Target, the transcriptional regulator MraZ from Oscillospiraceae: MQFNGYYDRTLDAKKRIVMPPKIRDMIGSKEFVVFCKPGENFLRIYRQEQWEEITNELLFVNDGVERTKLQRTIFLNSENCEMDSQSRVLLPTRFIEKAGITRDIVIIGVGQRAEIWAKDRFDEMMNENSEPVDFVLPF

Starting design, an 88-residue minibinder: GPASEAEIERAVRESVEVIRALRRRYAGDSEESAIEFRHAVLRHLMERLREAEARGDRRLYRRILRGAQREVRDNPLLMAIIDFAFGP

Predicted complex (target, then binder):
């Protein structure tokens, strides 16, 4: 089942966000992984089982120095997070800073993952990526 | 400089042909064949996409990536790994 939707949210005074019900349901667990890929200025959300499958495959396909570099990228830039009984999640301070989040947040589903964006960065990204899709939809 | 449309089309076609050959080579219903196929496709993409990235050719990168995604769209785990490793 794929992540979809667009949700405006706010970061509260305790650095928590309310997870949209549809995104929470797609995660399917109170636990999930947040990842800030080097070079990106937004956060990725993955289900725990999905994260484990993906990362295990990538580590196995590499060995030696490349495997070690990948391990560092994965473990230094990811965090296990947990929703509370009100579907709120505390975002780690380092991720809030990397994503440039002050208050206004957009959460989107993009198929294989969900994403958390600072609102201003999301709007800038959408404005810069106004190019046509590379393919024609089949209808 | 950046690749021409004709060069991009050739590179994408060649990459898709490699993926199709890998599918035939690792055809089978076993877990081992499935793992071998995914790993072979990932190694292929690491090589091709790193070459495009090293050239700074974002259009070539996207076209190769999308060609691979179309080719393996029926493989959910491989799609998720490709999106994780190479997608925006």
């Amino acid at each position: 089942m794929q992540f979809n939707g667009y949700y405006d949210r706010t970061l509260d005074a305790k650095k928590r966000i309310v997870m949209p019900p549809k995104i929470r349901d797609m995660i399917g667990s109170k636990e999930f992984v947040v990842f800030c890929k080097p070079g990106e200025n937004f956060l990725r959300i993955y289900r725990q089982e999905q994260w484990e499958e993906i990362t295990n495959e990538l580590l196995f396909v590499n060995d030696g120095v490349e495997r070690t570099k990948l391990q560092r990228t994965i473990f230094l830039n990811s965090e296990n997070c947990e929703m509370d009984s009100q579907s709120r999640v505390l975002l780690p301070t380092r991720f809030i800073e990397k994503a440039g989040i002050t208050r206004d947040i957009v959460i989107i589903g993009v198929g294989q993952r969900a994403e958390i964006w600072a609102k201003d960065r999301f709007d800038e990204m959408m404005n810069e990526n106004s190019e046509p899709v590379d393919f024609v939809l089949p209808f | 400089g950046p690749a021409s449309e004709a060069e991009i089309e050739r590179a994408v076609r060649e990459s898709v042909e490699v993926i199709r050959a890998l599918r035939r080579r690792y055809a089978g219903d076993s877990e081992e064949s499935a793992i071998e196929f995914r790993h072979a496709v990932l190694r292929h993409l690491m090589e091709r996409l790193r070459e495009a990235e090293a050239r700074g050719d974002r259009r070539l990168y996207r076209r190769i990536l999308r060609g691979a995604q179309r080719e393996v769209r029926d493989n959910p785990l491989l799609m998720a790994i490709i999106d994780f490793a190479f997608g925006p």

The site combines a hydrophobic patch (target F35, Y46, W51, I54 and L58), a helical face (target E57, F60 and V61) and a basic rim (target K37, R44 and R113). Binder helix 4 covers the patch and reaches the rim, while helix 2 lies along the helical face.

All structures and binding effects here are computed predictions, not measurements. Each step mutates the incumbent, the best binder so far, and is judged against it.

## Step 1: A80G and F84M

Problem: Do A80G and F84M help or harm predicted binding?

Solution: Neither, really, so the incumbent stays. Binder G80 only grazes target I54, where alanine rested. Binder M84 keeps most of the hydrophobic patch but loses target W51 and a backbone hydrogen bond to target R44. New contacts from binder L77 and G87 may compensate.

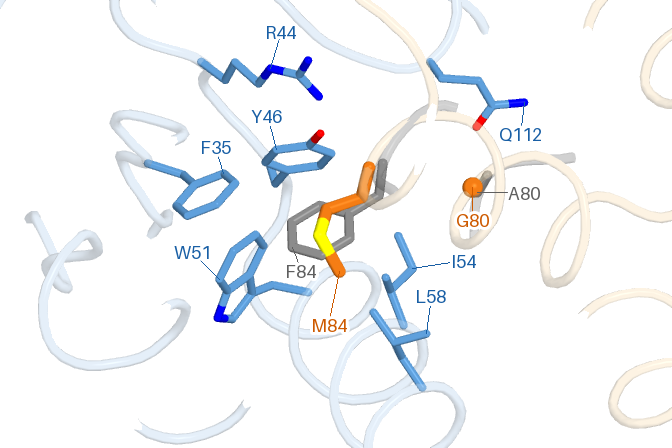
F84M and A80G, with old side chains gray and new ones orange, near target F35, W51, I54 and Q112 in blue. The close-ups each come from a single predicted structure, whose polar contacts are dashed; a bond that most other predictions lack is treated as absent in the text.

## Step 2: R50I and F86W

Problem: Will R50I and F86W let the binder engage the target more strongly?

Solution: No, about as strongly in the prediction, and neither is kept. Binder R50 and F86 only brush target E66 and K37, respectively, and their replacements make no lasting contact. Little seems to be at stake at either position in this design.

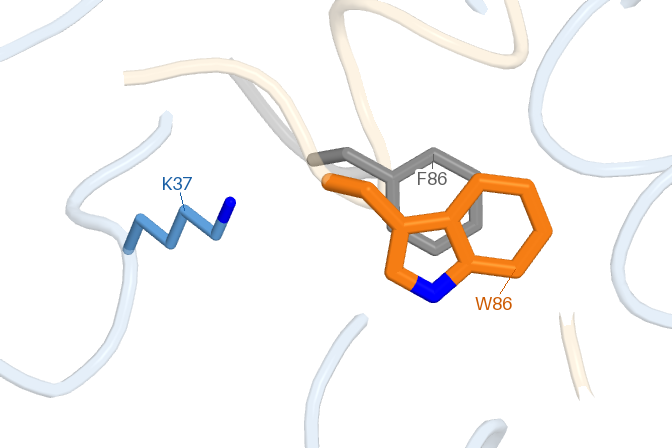
F86W beside target K37.

## Step 3: H39M and F84Y

Problem: State how H39M and F84Y alter the interaction with the target.

Solution: The predicted interaction is greatly diminished, and the incumbent stays. Binder H39 normally hydrogen-bonds to target E57, while binder F84 sits in the hydrophobic patch. Methionine cannot replace that bond, and tyrosine's hydroxyl may be costly to bury. The variant cannot be placed reliably, so both explanations are conjecture.

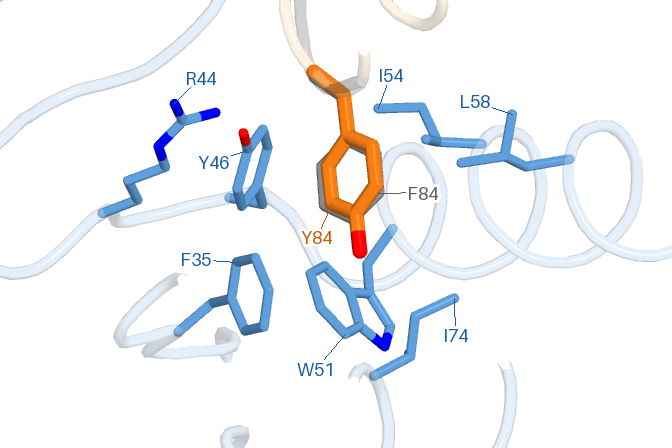
F84Y with target F35, Y46, W51, I54 and L58.

## Step 4: R63H and A80F

Problem: Say plainly whether R63H and A80F help or harm binding.

Solution: They harm predicted binding and are dropped. Binder F80 reaches beyond target I54 to target Y46, Q50 and Q112, but binder D83 loses its own contact with that glutamine. The ring may crowd a spot suited to small residues. R63H removes only a glancing contact with target D134.

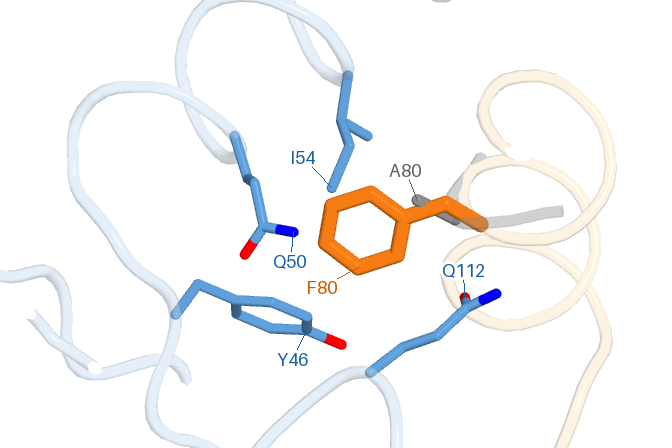
A80F with target Y46, Q50, I54 and Q112.

## Step 5: R38Y and P88S

Problem: Will R38Y and P88S give a stronger hold on the target?

Solution: No, the modelled hold is weaker, so the incumbent stands. Binder S88 preserves the backbone hydrogen bond to target R113, but binder Y38 scarcely reaches target E57. The likelier cost is losing the arginine, this design's only salt bridge to that glutamate.

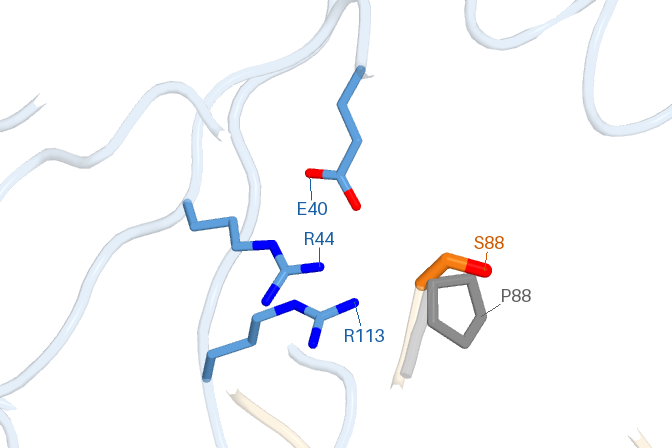
P88S near target E40, R44 and R113.

## Step 6: F84L and A85S

Problem: How do F84L and A85S alter the interaction?

Solution: They leave the computed interaction essentially unaltered and are not kept. Binder L84 retains most of the patch but loses target Y46 and R44, and binder S85 loses a backbone hydrogen bond to target K37. Binder D83 gains a salt bridge and backbone hydrogen bond with target R44, perhaps balancing the losses.

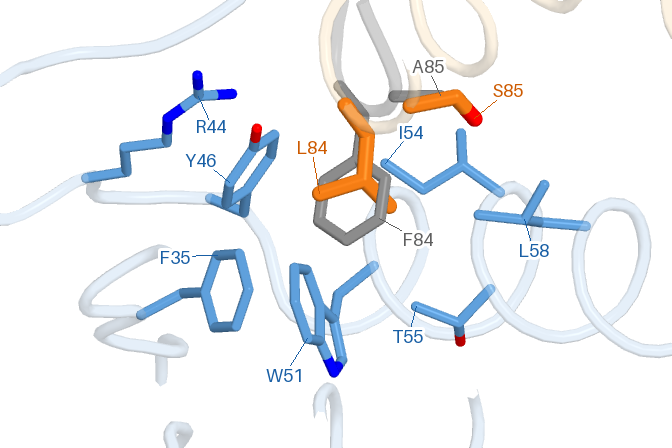
F84L and A85S with target F35, R44, Y46, W51 and L58.

## Step 7: R38H and D83Y

Problem: Do R38H and D83Y help or harm binding?

Solution: They harm predicted binding severely and are discarded. The incumbent's R38 and D83 form salt bridges with target E57 and R113, respectively. Mostly neutral histidine and uncharged tyrosine would probably forfeit both, though there is no dependable bound structure to check.

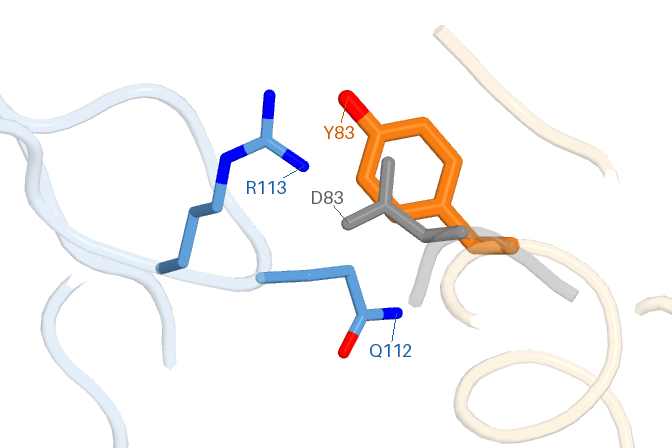
D83Y with target Q112 and R113.

## Step 8: I81L and P88F

Problem: Will the binder engage more strongly with I81L and P88F?

Solution: No, it is expected to engage about as strongly, and the incumbent remains. Like isoleucine, binder L81 lies against target I54, E57 and L58, suggesting that either shape fits. Binder F88 gives up the backbone hydrogen bond to target R113 without evident net cost.

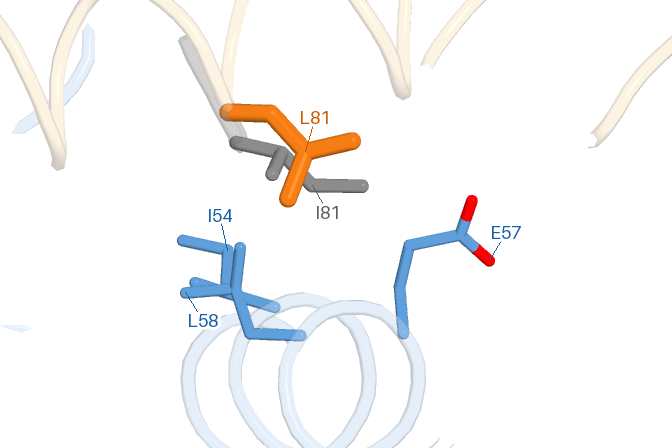
I81L with target I54, E57 and L58.

## Step 9: H39R and R59A

Problem: State the effect of H39R and R59A on the interaction.

Solution: The predicted interaction is enhanced, and both mutations enter the incumbent. Binder R39 still rests on target F60 and V61 but replaces histidine's hydrogen bond to target E57 with a salt bridge. Arginine's long stem and charged tip plausibly suit this mixed surface. Binder position 59 makes no steady contact before or after, although an indirect contribution remains possible.

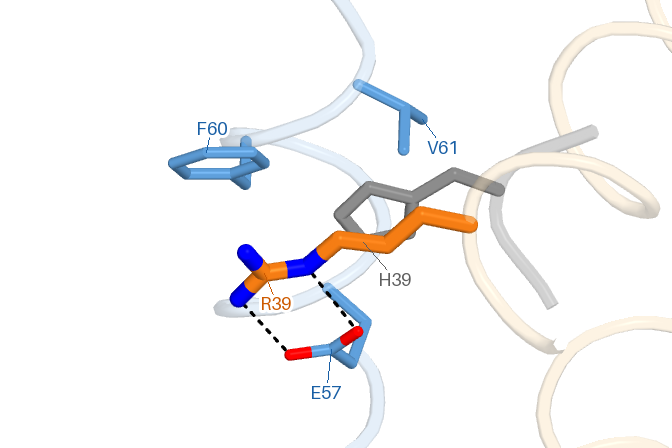
H39R with target E57, F60 and V61.

## Step 10: R39H and P88Y

Problem: Say whether R39H and P88Y help or harm binding.

Solution: They harm modelled binding, so the incumbent holds. Binder H39 returns to a hydrogen bond with target E57, and binder R43 and M46 lose contact with target V61. Binder Y88 gains a backbone hydrogen bond to target R113, apparently too little to offset the looser helix 2.

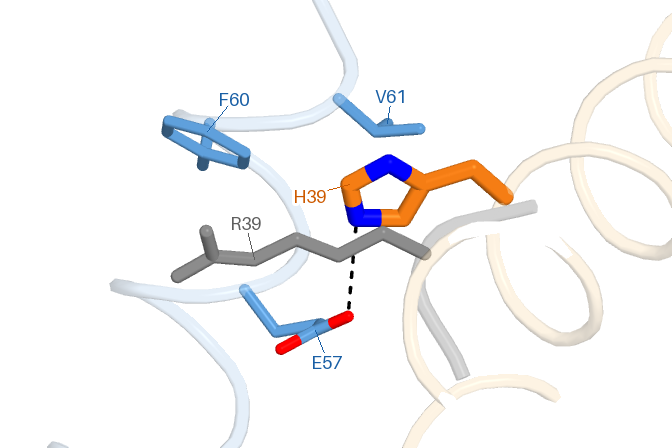
R39H with target E57, F60 and V61.

## Step 11: M79S and D83I

Problem: Will M79S and D83I strengthen engagement with the target?

Solution: No, predicted engagement weakens, and both are dropped. Binder I83 still touches target Q112 but cannot form aspartate's salt bridge with target R113, and binder F84 loses its backbone hydrogen bond to target K37. M79S removes only a faint contact with target Q112, so the missing charge is the likelier cause.

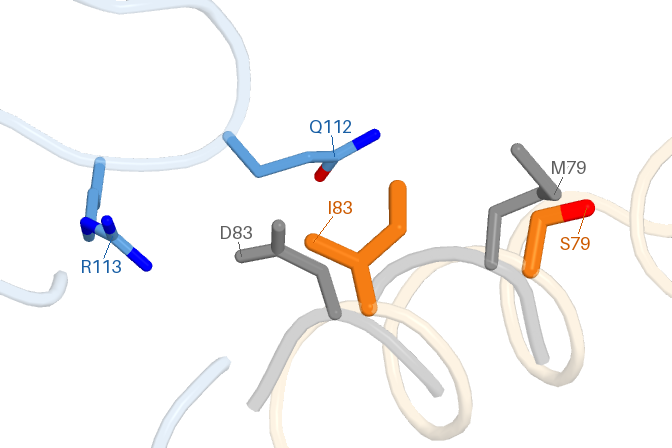
D83I and M79S near target Q112 and R113.

## Step 12: R39M and A85N

Problem: Describe how R39M and A85N change the interaction.

Solution: The computed interaction is diminished, and the incumbent stays. Binder M39 keeps target V61 but loses target E57 and F60. Binder N85 trades contact with target L58 for a backbone hydrogen bond to target K37. The binder also shifts and sheds other helix 2 contacts, possibly because arginine helps anchor that helix.

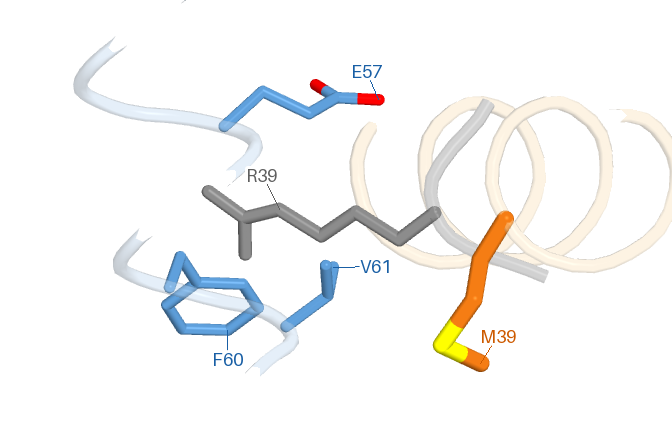
R39M with target E57, F60 and V61.

## Step 13: L77K and F84L

Problem: Do L77K and F84L help or harm binding?

Solution: They help predicted binding, and both are carried forward. Binder L84 gives up target Y46 and I74 but keeps the rest of the patch. As in step 6, binder D83 gains bonds to target R44, so the smaller leucine may let it settle against the rim. Binder R39, however, loses its salt bridge.

Where leucine leaned on target E53, binder K77 only skims target E53 and E57, though its charge may suit these acids. Neither mutation can be credited alone.

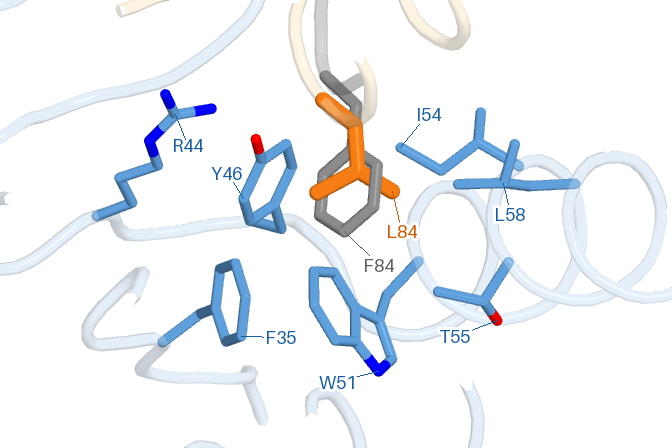
F84L with target F35, R44, Y46, W51, I54 and L58.

## Step 14: R38N and M46Q

Problem: Will R38N and M46Q let the binder engage more strongly?

Solution: Yes, more strongly in the prediction, and the variant becomes the incumbent. Binder Q46 exchanges methionine's contact with target V61 for a hydrogen bond to target N62, a natural pairing of amides. Binder N38 lets go of target E57, but binder R39 regains its salt bridge there. That handover may explain why losing binder R38 is tolerated here, unlike in steps 5 and 7.

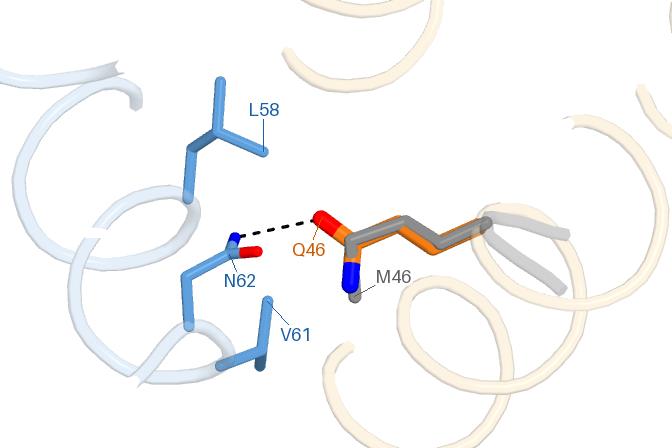
M46Q with target L58, V61 and N62.

## Step 15: R39Q and A80R

Problem: State how R39Q and A80R affect the interaction.

Solution: The predicted interaction is sharply diminished, and neither is kept. Glutamine lacks the charge that pairs binder R39 with target E57, and arginine may be too bulky where binder A80 meets target I54 and Q112. With no trustworthy placement of the variant, these remain inferences.

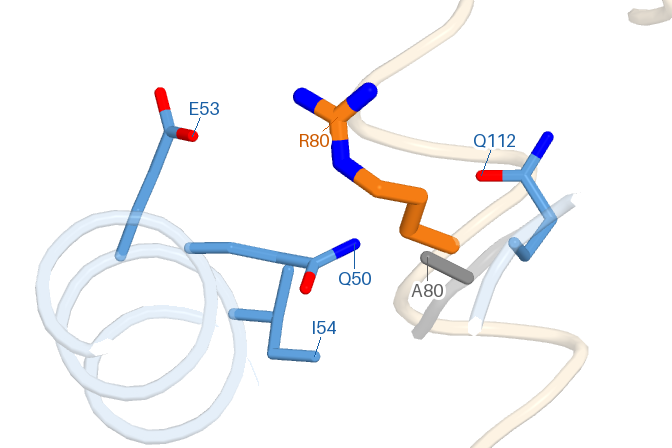
A80R with target Q50, E53, I54 and Q112.

## Step 16: R50Q and D83Y

Problem: Say plainly whether R50Q and D83Y help or harm binding.

Solution: They harm predicted binding greatly, and the incumbent stands. Its R50 now hydrogen-bonds to target N62 and pairs with target E66, while its D83 bridges target R44 and R113. Removing both charges probably undoes these salt bridges, although no reliable complex emerges to show it.

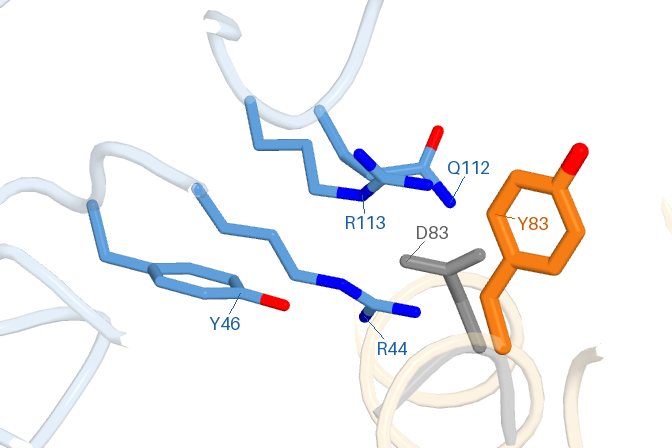
D83Y laid onto the earlier design's pose, with target R44, Y46, Q112 and R113.

## The resulting design

The best design overall: GPASEAEIERAVRESVEVIRALRRRYAGDSEESAIEFNRAVLRHLQERLREAEARGDRALYRRILRGAQREVRDNPKLMAIIDLAFGP

It carries R38N, H39R, M46Q, R59A, L77K and F84L. Its interface is modelled with confidence, and it is predicted to bind far better than the starting design.

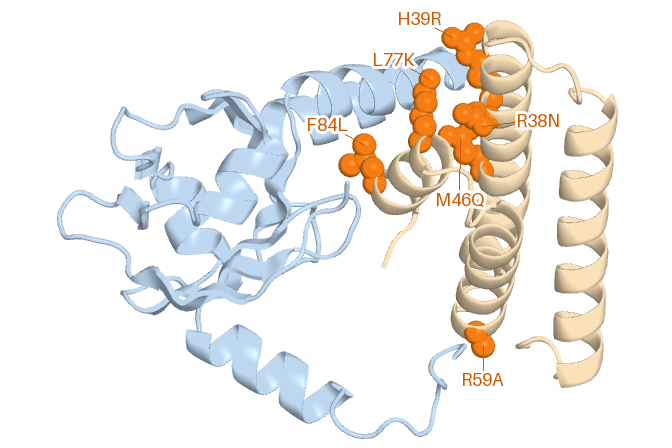
The whole final complex, with the target pale blue, the binder pale orange and side chains that differ from the start as orange spheres.

## What the target wants

Because the mutations come in pairs, preferences at single positions are inferred. On binder helix 2, the predictions favor arginine at 39, pairing with target E57 while lying across target F60 and V61. Binder L42 and R43 add packing against that valine. Further along, polar side chains suit the surface: binder Q46 and R50 bond to target N62, and the arginine also pairs with target E66.

On binder helix 4, they favor hydrophobic side chains at 81 and 84 against the patch, with leucine sufficient at 84, and small residues at 80 and 85. Complementary charges flank this core, with binder D83 meeting target R44 and R113, and binder K77 pairing with target E53 in the final complex.

The predictions argue against bulk at binder position 80, replacing binder D83 with an uncharged residue, and leaving target E57 without a positive partner. More tentatively, they also disfavor tyrosine at binder position 84.